A binder for this site on a DnaA family protein from Sphaerotilaceae faced a mixed chemical problem. It had to cover a broad spread of leucines and aromatic rings while accommodating the arginines, glutamines and loop backbone around them, polar groups that are costly to bury without a partner. All structures and outcomes here came from computational prediction, so real binding may differ.

Target sequence: MRQVPLAFGPEPVLRFDTFLPGGNAQWEQVLMALLSPSPSMPLYLWGPPGSGKTHLLQAAVSQAQSFGLRTMKFDLTTSTPWEYDEDARLLLLDDCDRYDADRQHEAFRMFIEATIAGVPIIAGGRLPPVDLPVRDDLRTRLAWGLVYRLVPPTDEQVCALLRRDATRRGIPLSDEVLACLLGHGERDLTHLMDLLGRLDRYALATKRPVTLPLLRQMLAEPDLHTI

Starting binder, a helical miniprotein of 84 residues: MKLSKYLEDINQYDFIDLVIFLQIFIPYYKIMAKKGLGDKAKKEMVEFFKEEFGHLNPEFVVKILELLKENHGIDLNAEDFFSR

The binder's second helix supplied much of the starting interface, with helices 1, 3 and 4 also reaching the target. A script made each design by editing the best one so far, called the reference, and edits were kept only when predicted binding improved.

## Design 1: S4Y+F15L

The binder's Ser4 made a backbone hydrogen bond to target Glu28, while its Phe15 lay against target Trp27, Val30, Leu31 and Tyr148. Predicted binding was unchanged by the two edits. Leu15 reached only Trp27, but Tyr4 kept the backbone bond and added contact with target Asn24 and Ala25, so a gain may have offset a loss.

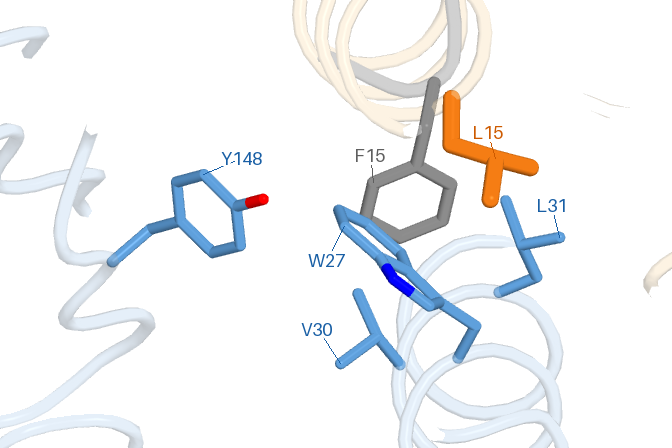
F15L with target Trp27, Val30, Leu31 and Tyr148, showing the old side chain in gray, the new in orange and target residues in blue. In every panel, a dashed line is a polar contact in that particular model; the text follows the consensus of the predictions, so the two can differ.

## Design 2: P27R+I31R

Farther along helix 2, Pro27 rested on target Pro120, and Ile31 grazed target Arg89. The double edit was predicted to be harmless. Arg27 stayed on Pro120 and hydrogen-bonded to the target's Ser40 and Gly118 backbone, while Arg31 placed a positive charge beside Arg89. Repulsion may have cancelled the benefit of the new bonds.

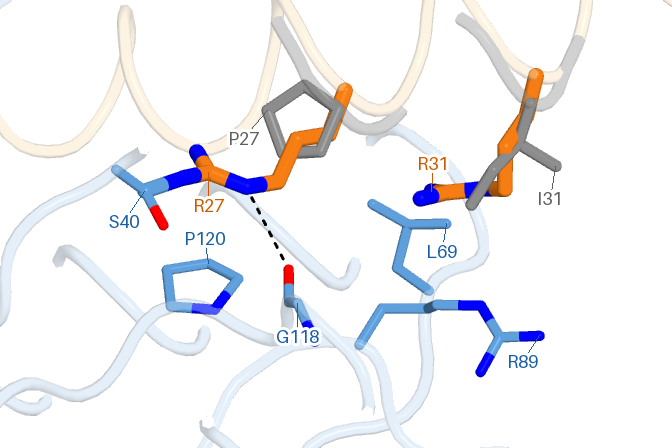
P27R+I31R with target Ser40, Arg89, Gly118 and Pro120.

## Design 3: F48L+K50R

In helix 3, Phe48 covered target Gln63, Ser66 and Phe67, whereas Lys50 had no lasting partner on the target. The calculation was indifferent to the pair. Leu48 retained Phe67, which binder Phe25 now also touched, and Arg50 stayed out of the interface. A smaller nonpolar group apparently sufficed at position 48.

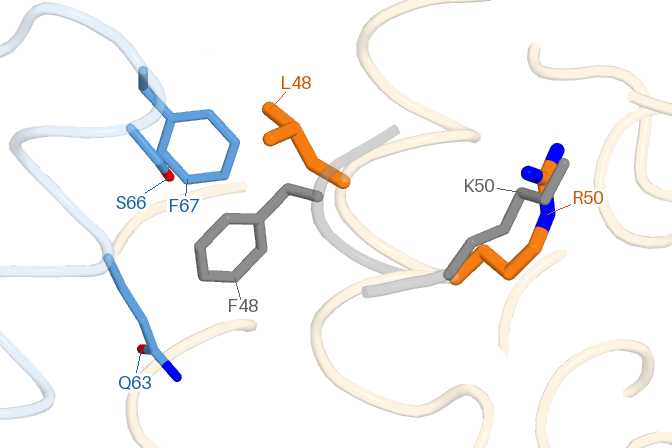
F48L+K50R with target Gln63, Ser66 and Phe67.

## Design 4: K2S

Lys2, near the binder's amino terminus, only brushed target Glu28. Serine left predicted binding where it was. It made the same marginal contact, suggesting that the lysine's charge had contributed little.

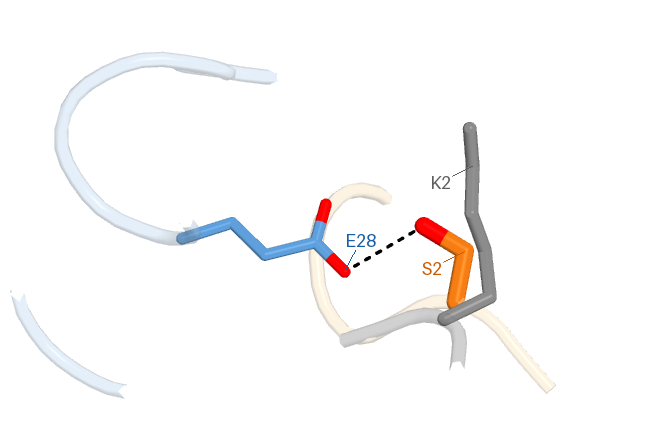
K2S beside target Glu28.

## Design 5: E52F

Glu52 in helix 3 formed a salt bridge with target Arg168. Phenylalanine was predicted neither to strengthen nor to weaken binding. Its ring lay against the same arginine, so either packing replaced the ion pair or the pair had been worth little.

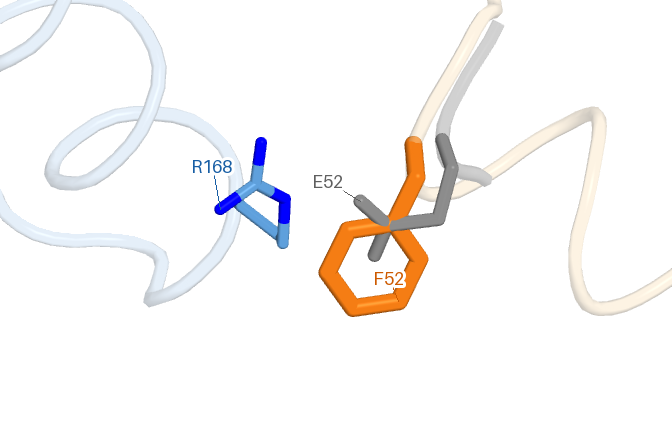
E52F beside target Arg168.

## Design 6: Q23M

Midway along helix 2, Gln23 touched target Leu34 and hydrogen-bonded to the backbone of target Met41. Methionine was predicted to strengthen binding, and this design became the reference.

Met23 settled against target Pro42 and Leu43. Binder Ile20 also reached Leu43, and binder Phe25 met target Phe67. A flexible nonpolar chain probably suited these greasy surroundings better than an amide, whose hydrogen bond may not have repaid the cost of shedding water.

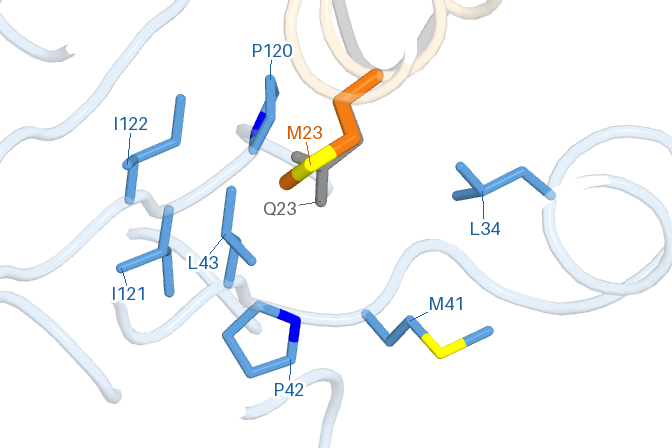
Q23M among target Leu34, Met41, Pro42, Leu43 and Pro120.

## Design 7: N11V+I24Y

The binder's loop residue Asn11 skimmed target Trp27 and Gln157, and its Ile24 sat among target Ala60, Gln63, Ala64, Phe67 and Leu90. Predicted binding held steady. Val11 remained peripheral, while Tyr24 hydrogen-bonded to Gln63 and reached target Leu69 but left Ala60 and Phe67. It looked like an even trade.

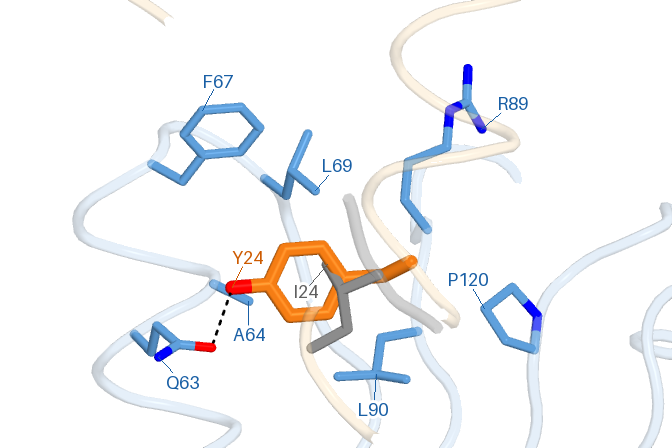
I24Y with target Gln63, Ala64, Phe67, Leu69 and Leu90.

## Design 8: F15L

In the reference carrying Met23, the binder's Phe15 contacted target Phe16, Trp27, Val30, Leu31 and Tyr148. Leucine, this time on its own, reduced predicted binding. It kept only Trp27, and binder Leu7 lost target Leu31. Leucine was probably too small to span this cluster. Tyr4 may have masked that deficit in design 1, although the designs also differed at position 23.

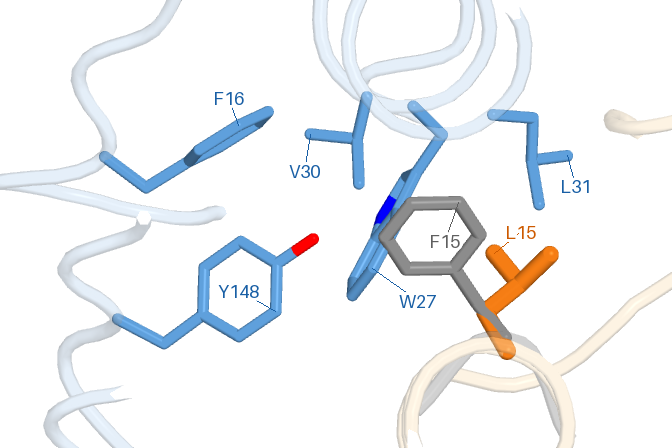
F15L among target Phe16, Trp27, Val30, Leu31 and Tyr148.

## Design 9: F25R+E52Q

Binder Phe25 leaned on target Phe67, and binder Glu52 paired with target Arg168. The combination was disfavored by the calculation. Arg25 still touched Phe67 and hydrogen-bonded to target Gln63, but Gln52 hardly reached Arg168, and the binder's Phe21 and Ile24 both lost some packing. A charge beside the nonpolar patch, the missing salt bridge, or both could have been responsible.

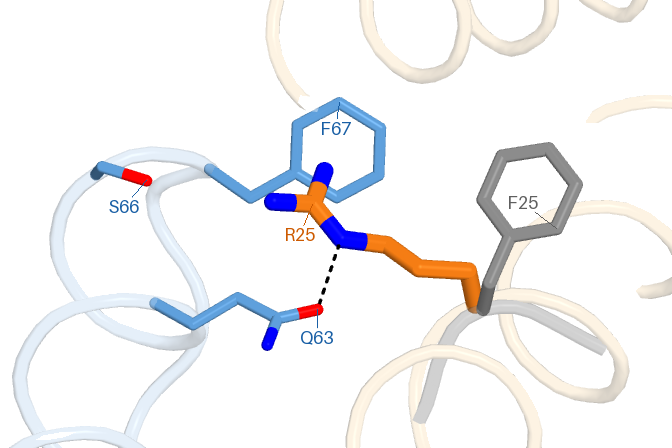
F25R with target Gln63, Ser66 and Phe67.

## Design 10: L67F

Leu67 in helix 4 lay across target Met32 and Leu35. Enlarging it made no appreciable difference to predicted binding. The ring met the same residues, so its extra bulk seemed to find no useful new surface.

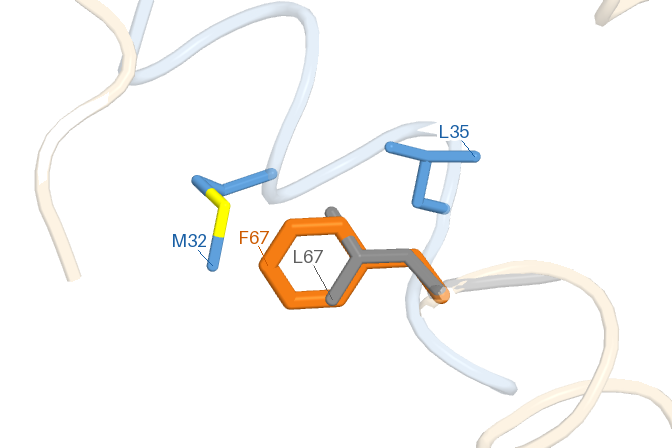
L67F with target Met32 and Leu35.

## Design 11: D17E+H72R

Asp17 in helix 2 scarcely reached target Leu56. His72 in helix 4 touched target Leu35 and hydrogen-bonded to the target backbone at Leu34, Leu35 and Ser36. Together the edits were predicted to boost binding, and both joined Met23 in the new reference.

Glu17, longer by one methylene, lay against Leu56, hydrogen-bonded to target His55 and formed a salt bridge with target Arg164. Arg72 kept the backbone bonds to Leu34 and Ser36 and added a bond to target Ser38. Greater reach plausibly helped at both places, and arginine is well suited to the free carbonyls at a helix end, but neither edit was tested alone.

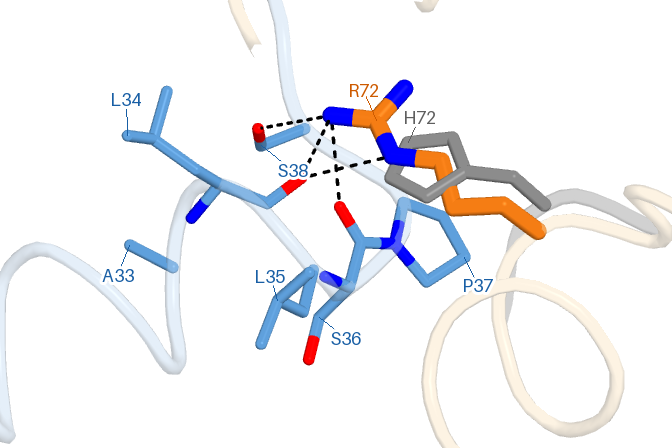
H72R with the target segment from Ala33 to Ser38.

## Design 12: D14E+F15S

Early in helix 2, Asp14 formed a salt bridge with target Arg164, and Phe15 covered target Trp27, Val30 and Leu31. These edits were predicted to weaken binding. Glu14 preserved the bridge, whereas Ser15 touched only Trp27 and helix 1 lost some of its packing on the target. Removal of the ring was the likelier cause, given design 8, though a cost from Glu14 could not be excluded.

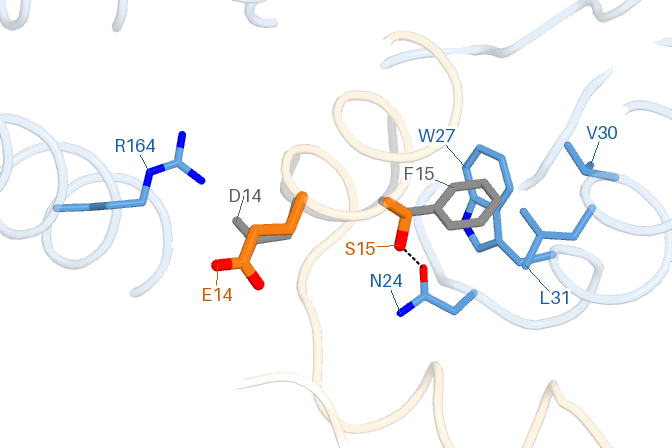
D14E+F15S with target Trp27, Val30, Leu31 and Arg164.

## Design 13: L67F+R72T

Binder Leu67 contacted target Met32 and Leu35, while binder Arg72 bonded to target Leu34, Ser36 and Ser38. Predicted binding was reduced. The new phenylalanine added target Leu31, but Thr72 made none of the arginine's hydrogen bonds and merely grazed Leu35. Since L67F alone had been neutral in an earlier reference, the short reach of threonine was the more probable explanation.

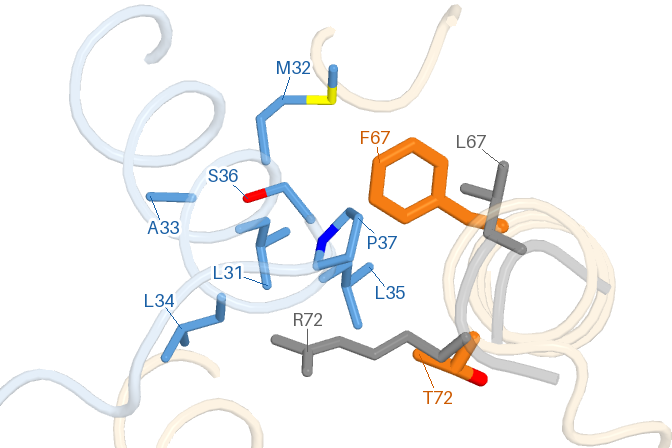
L67F+R72T with the target segment from Leu31 to Pro37.

## Design 14: F48L

The binder's Phe48 now rested on target Ser66 and Phe67. Leucine was predicted to be harmless, though no better. It maintained both contacts, supporting the inference from design 3 that this position did not need an aromatic ring.

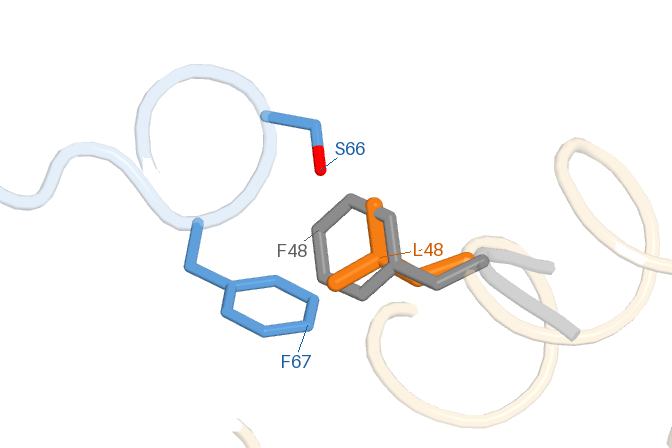
F48L with target Ser66 and Phe67.

## Design 15: L68Y

Leu68 in helix 4 touched just target Leu35. Tyrosine was predicted to diminish binding sharply. It still met Leu35, so the local contact did not explain the drop. Elsewhere, binder Tyr13 lost its bond to the target Val151 backbone, Glu17 its bridge to target Arg164, and Ile20 its contact with target Leu43. The larger, more polar side chain may have disturbed the binder's own packing and shifted helix 2.

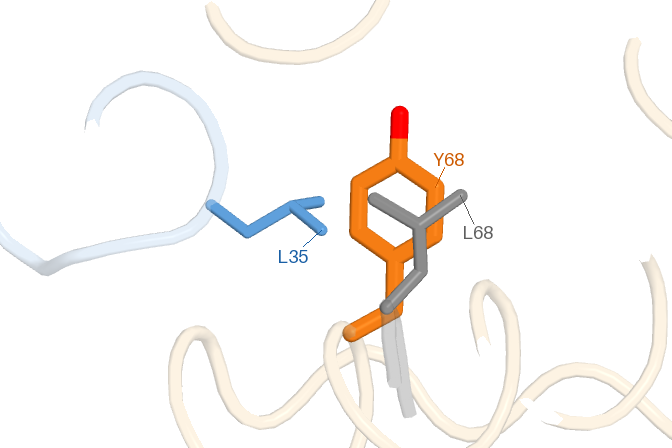
L68Y beside target Leu35.

## Design 16: F60L

Phe60, also in helix 4, reached target Leu31. With leucine there, predicted binding was essentially unchanged. Leu60 had no persistent contact with the target, suggesting that this one was dispensable, perhaps because the binder's Leu3, Leu7 and Phe15 also covered Leu31.

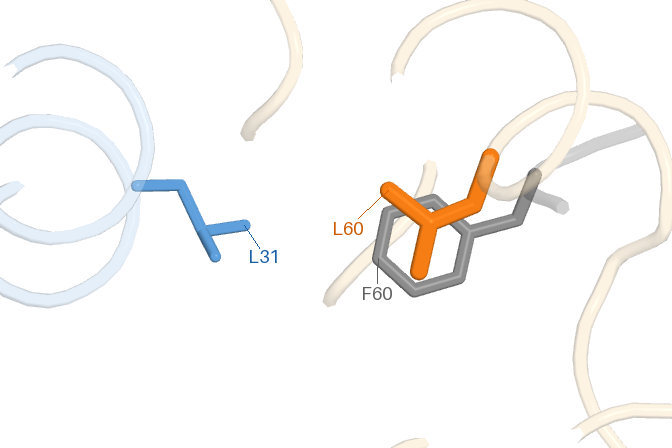
F60L beside target Leu31.

## Design 17: E51Q

Glu51 in helix 3 made only glancing contact with target Arg168. Removing its charge was neither favored nor disfavored by the calculation. Gln51 did not engage the target, as might be expected at the fringe of the interface.

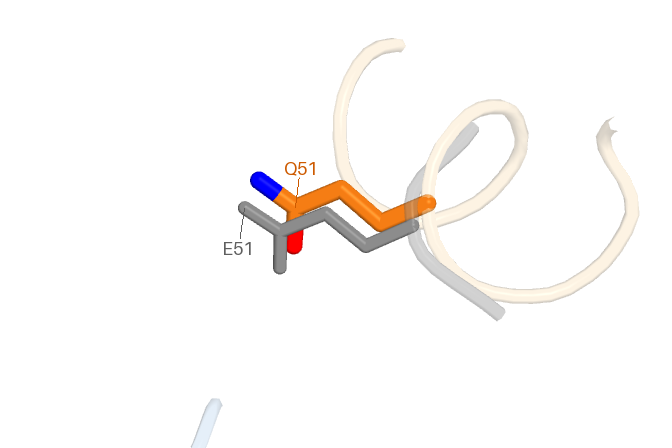
E51Q, with no target residue near enough to be drawn.

## Design 18: E52Q+H55Y

Binder Glu52 touched target Gln63 and held target Arg168 through a salt bridge and a backbone hydrogen bond. The binder's loop residue His55 lay against target Arg164. The edits left predicted binding about the same. Gln52 kept the backbone bond and replaced the bridge with a hydrogen bond, while Tyr55 both touched and hydrogen-bonded to Arg164. Neutral partners apparently served here, which cast more suspicion on Arg25 in design 9 without proving the case.

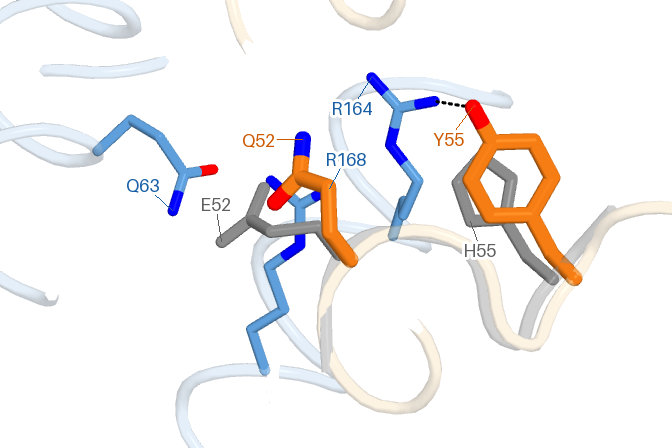
E52Q+H55Y with target Gln63, Arg164 and Arg168.

## The final reference

The best design overall was design 11, carrying D17E+Q23M+H72R. Its predicted binding was improved over the start, and its interface was modelled with confidence.

Final sequence: MKLSKYLEDINQYDFIELVIFLMIFIPYYKIMAKKGLGDKAKKEMVEFFKEEFGHLNPEFVVKILELLKENRGIDLNAEDFFSR

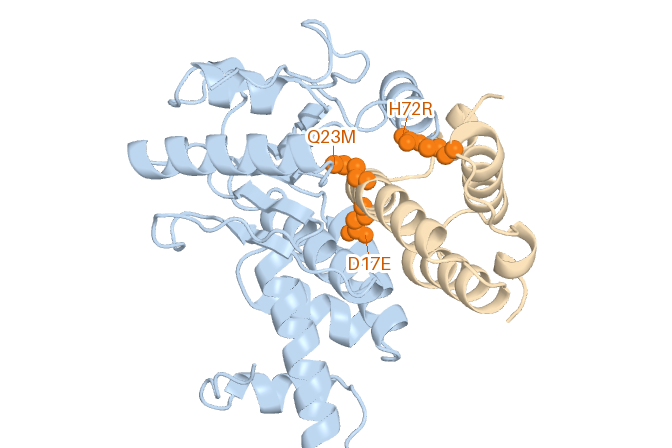
The whole final complex, with the target pale blue, the binder pale orange and side chains that differ from the start as orange spheres.

## What this target wanted from a binder

The predictions favored a continuous nonpolar face on binder helix 2. That meant a broad ring at position 15 against target Trp27, Val30 and Leu31, and methionine rather than glutamine at 23 against target Leu43 and Pro120. The binder's Ile16, Val19, Ile20, Phe21, Ile24 and Phe25 filled out this face, though most were never edited.

Around it, the calculation favored long polar side chains, introduced as a pair: binder Glu17 toward target His55 and Arg164, and binder Arg72 toward the target's Leu34 and Ser36 backbone and Ser38. Binder positions 2, 48, 51, 52, 60 and 67 each tolerated a single substitution, even when a contact or salt bridge disappeared.

The predictions argued against shrinking binder Phe15 and, most strongly, against replacing its Leu68 with tyrosine, despite that leucine's modest contact with the target. With less certainty, because the edits came in pairs, they also argued against a positive charge at binder position 25 and a short side chain at 72.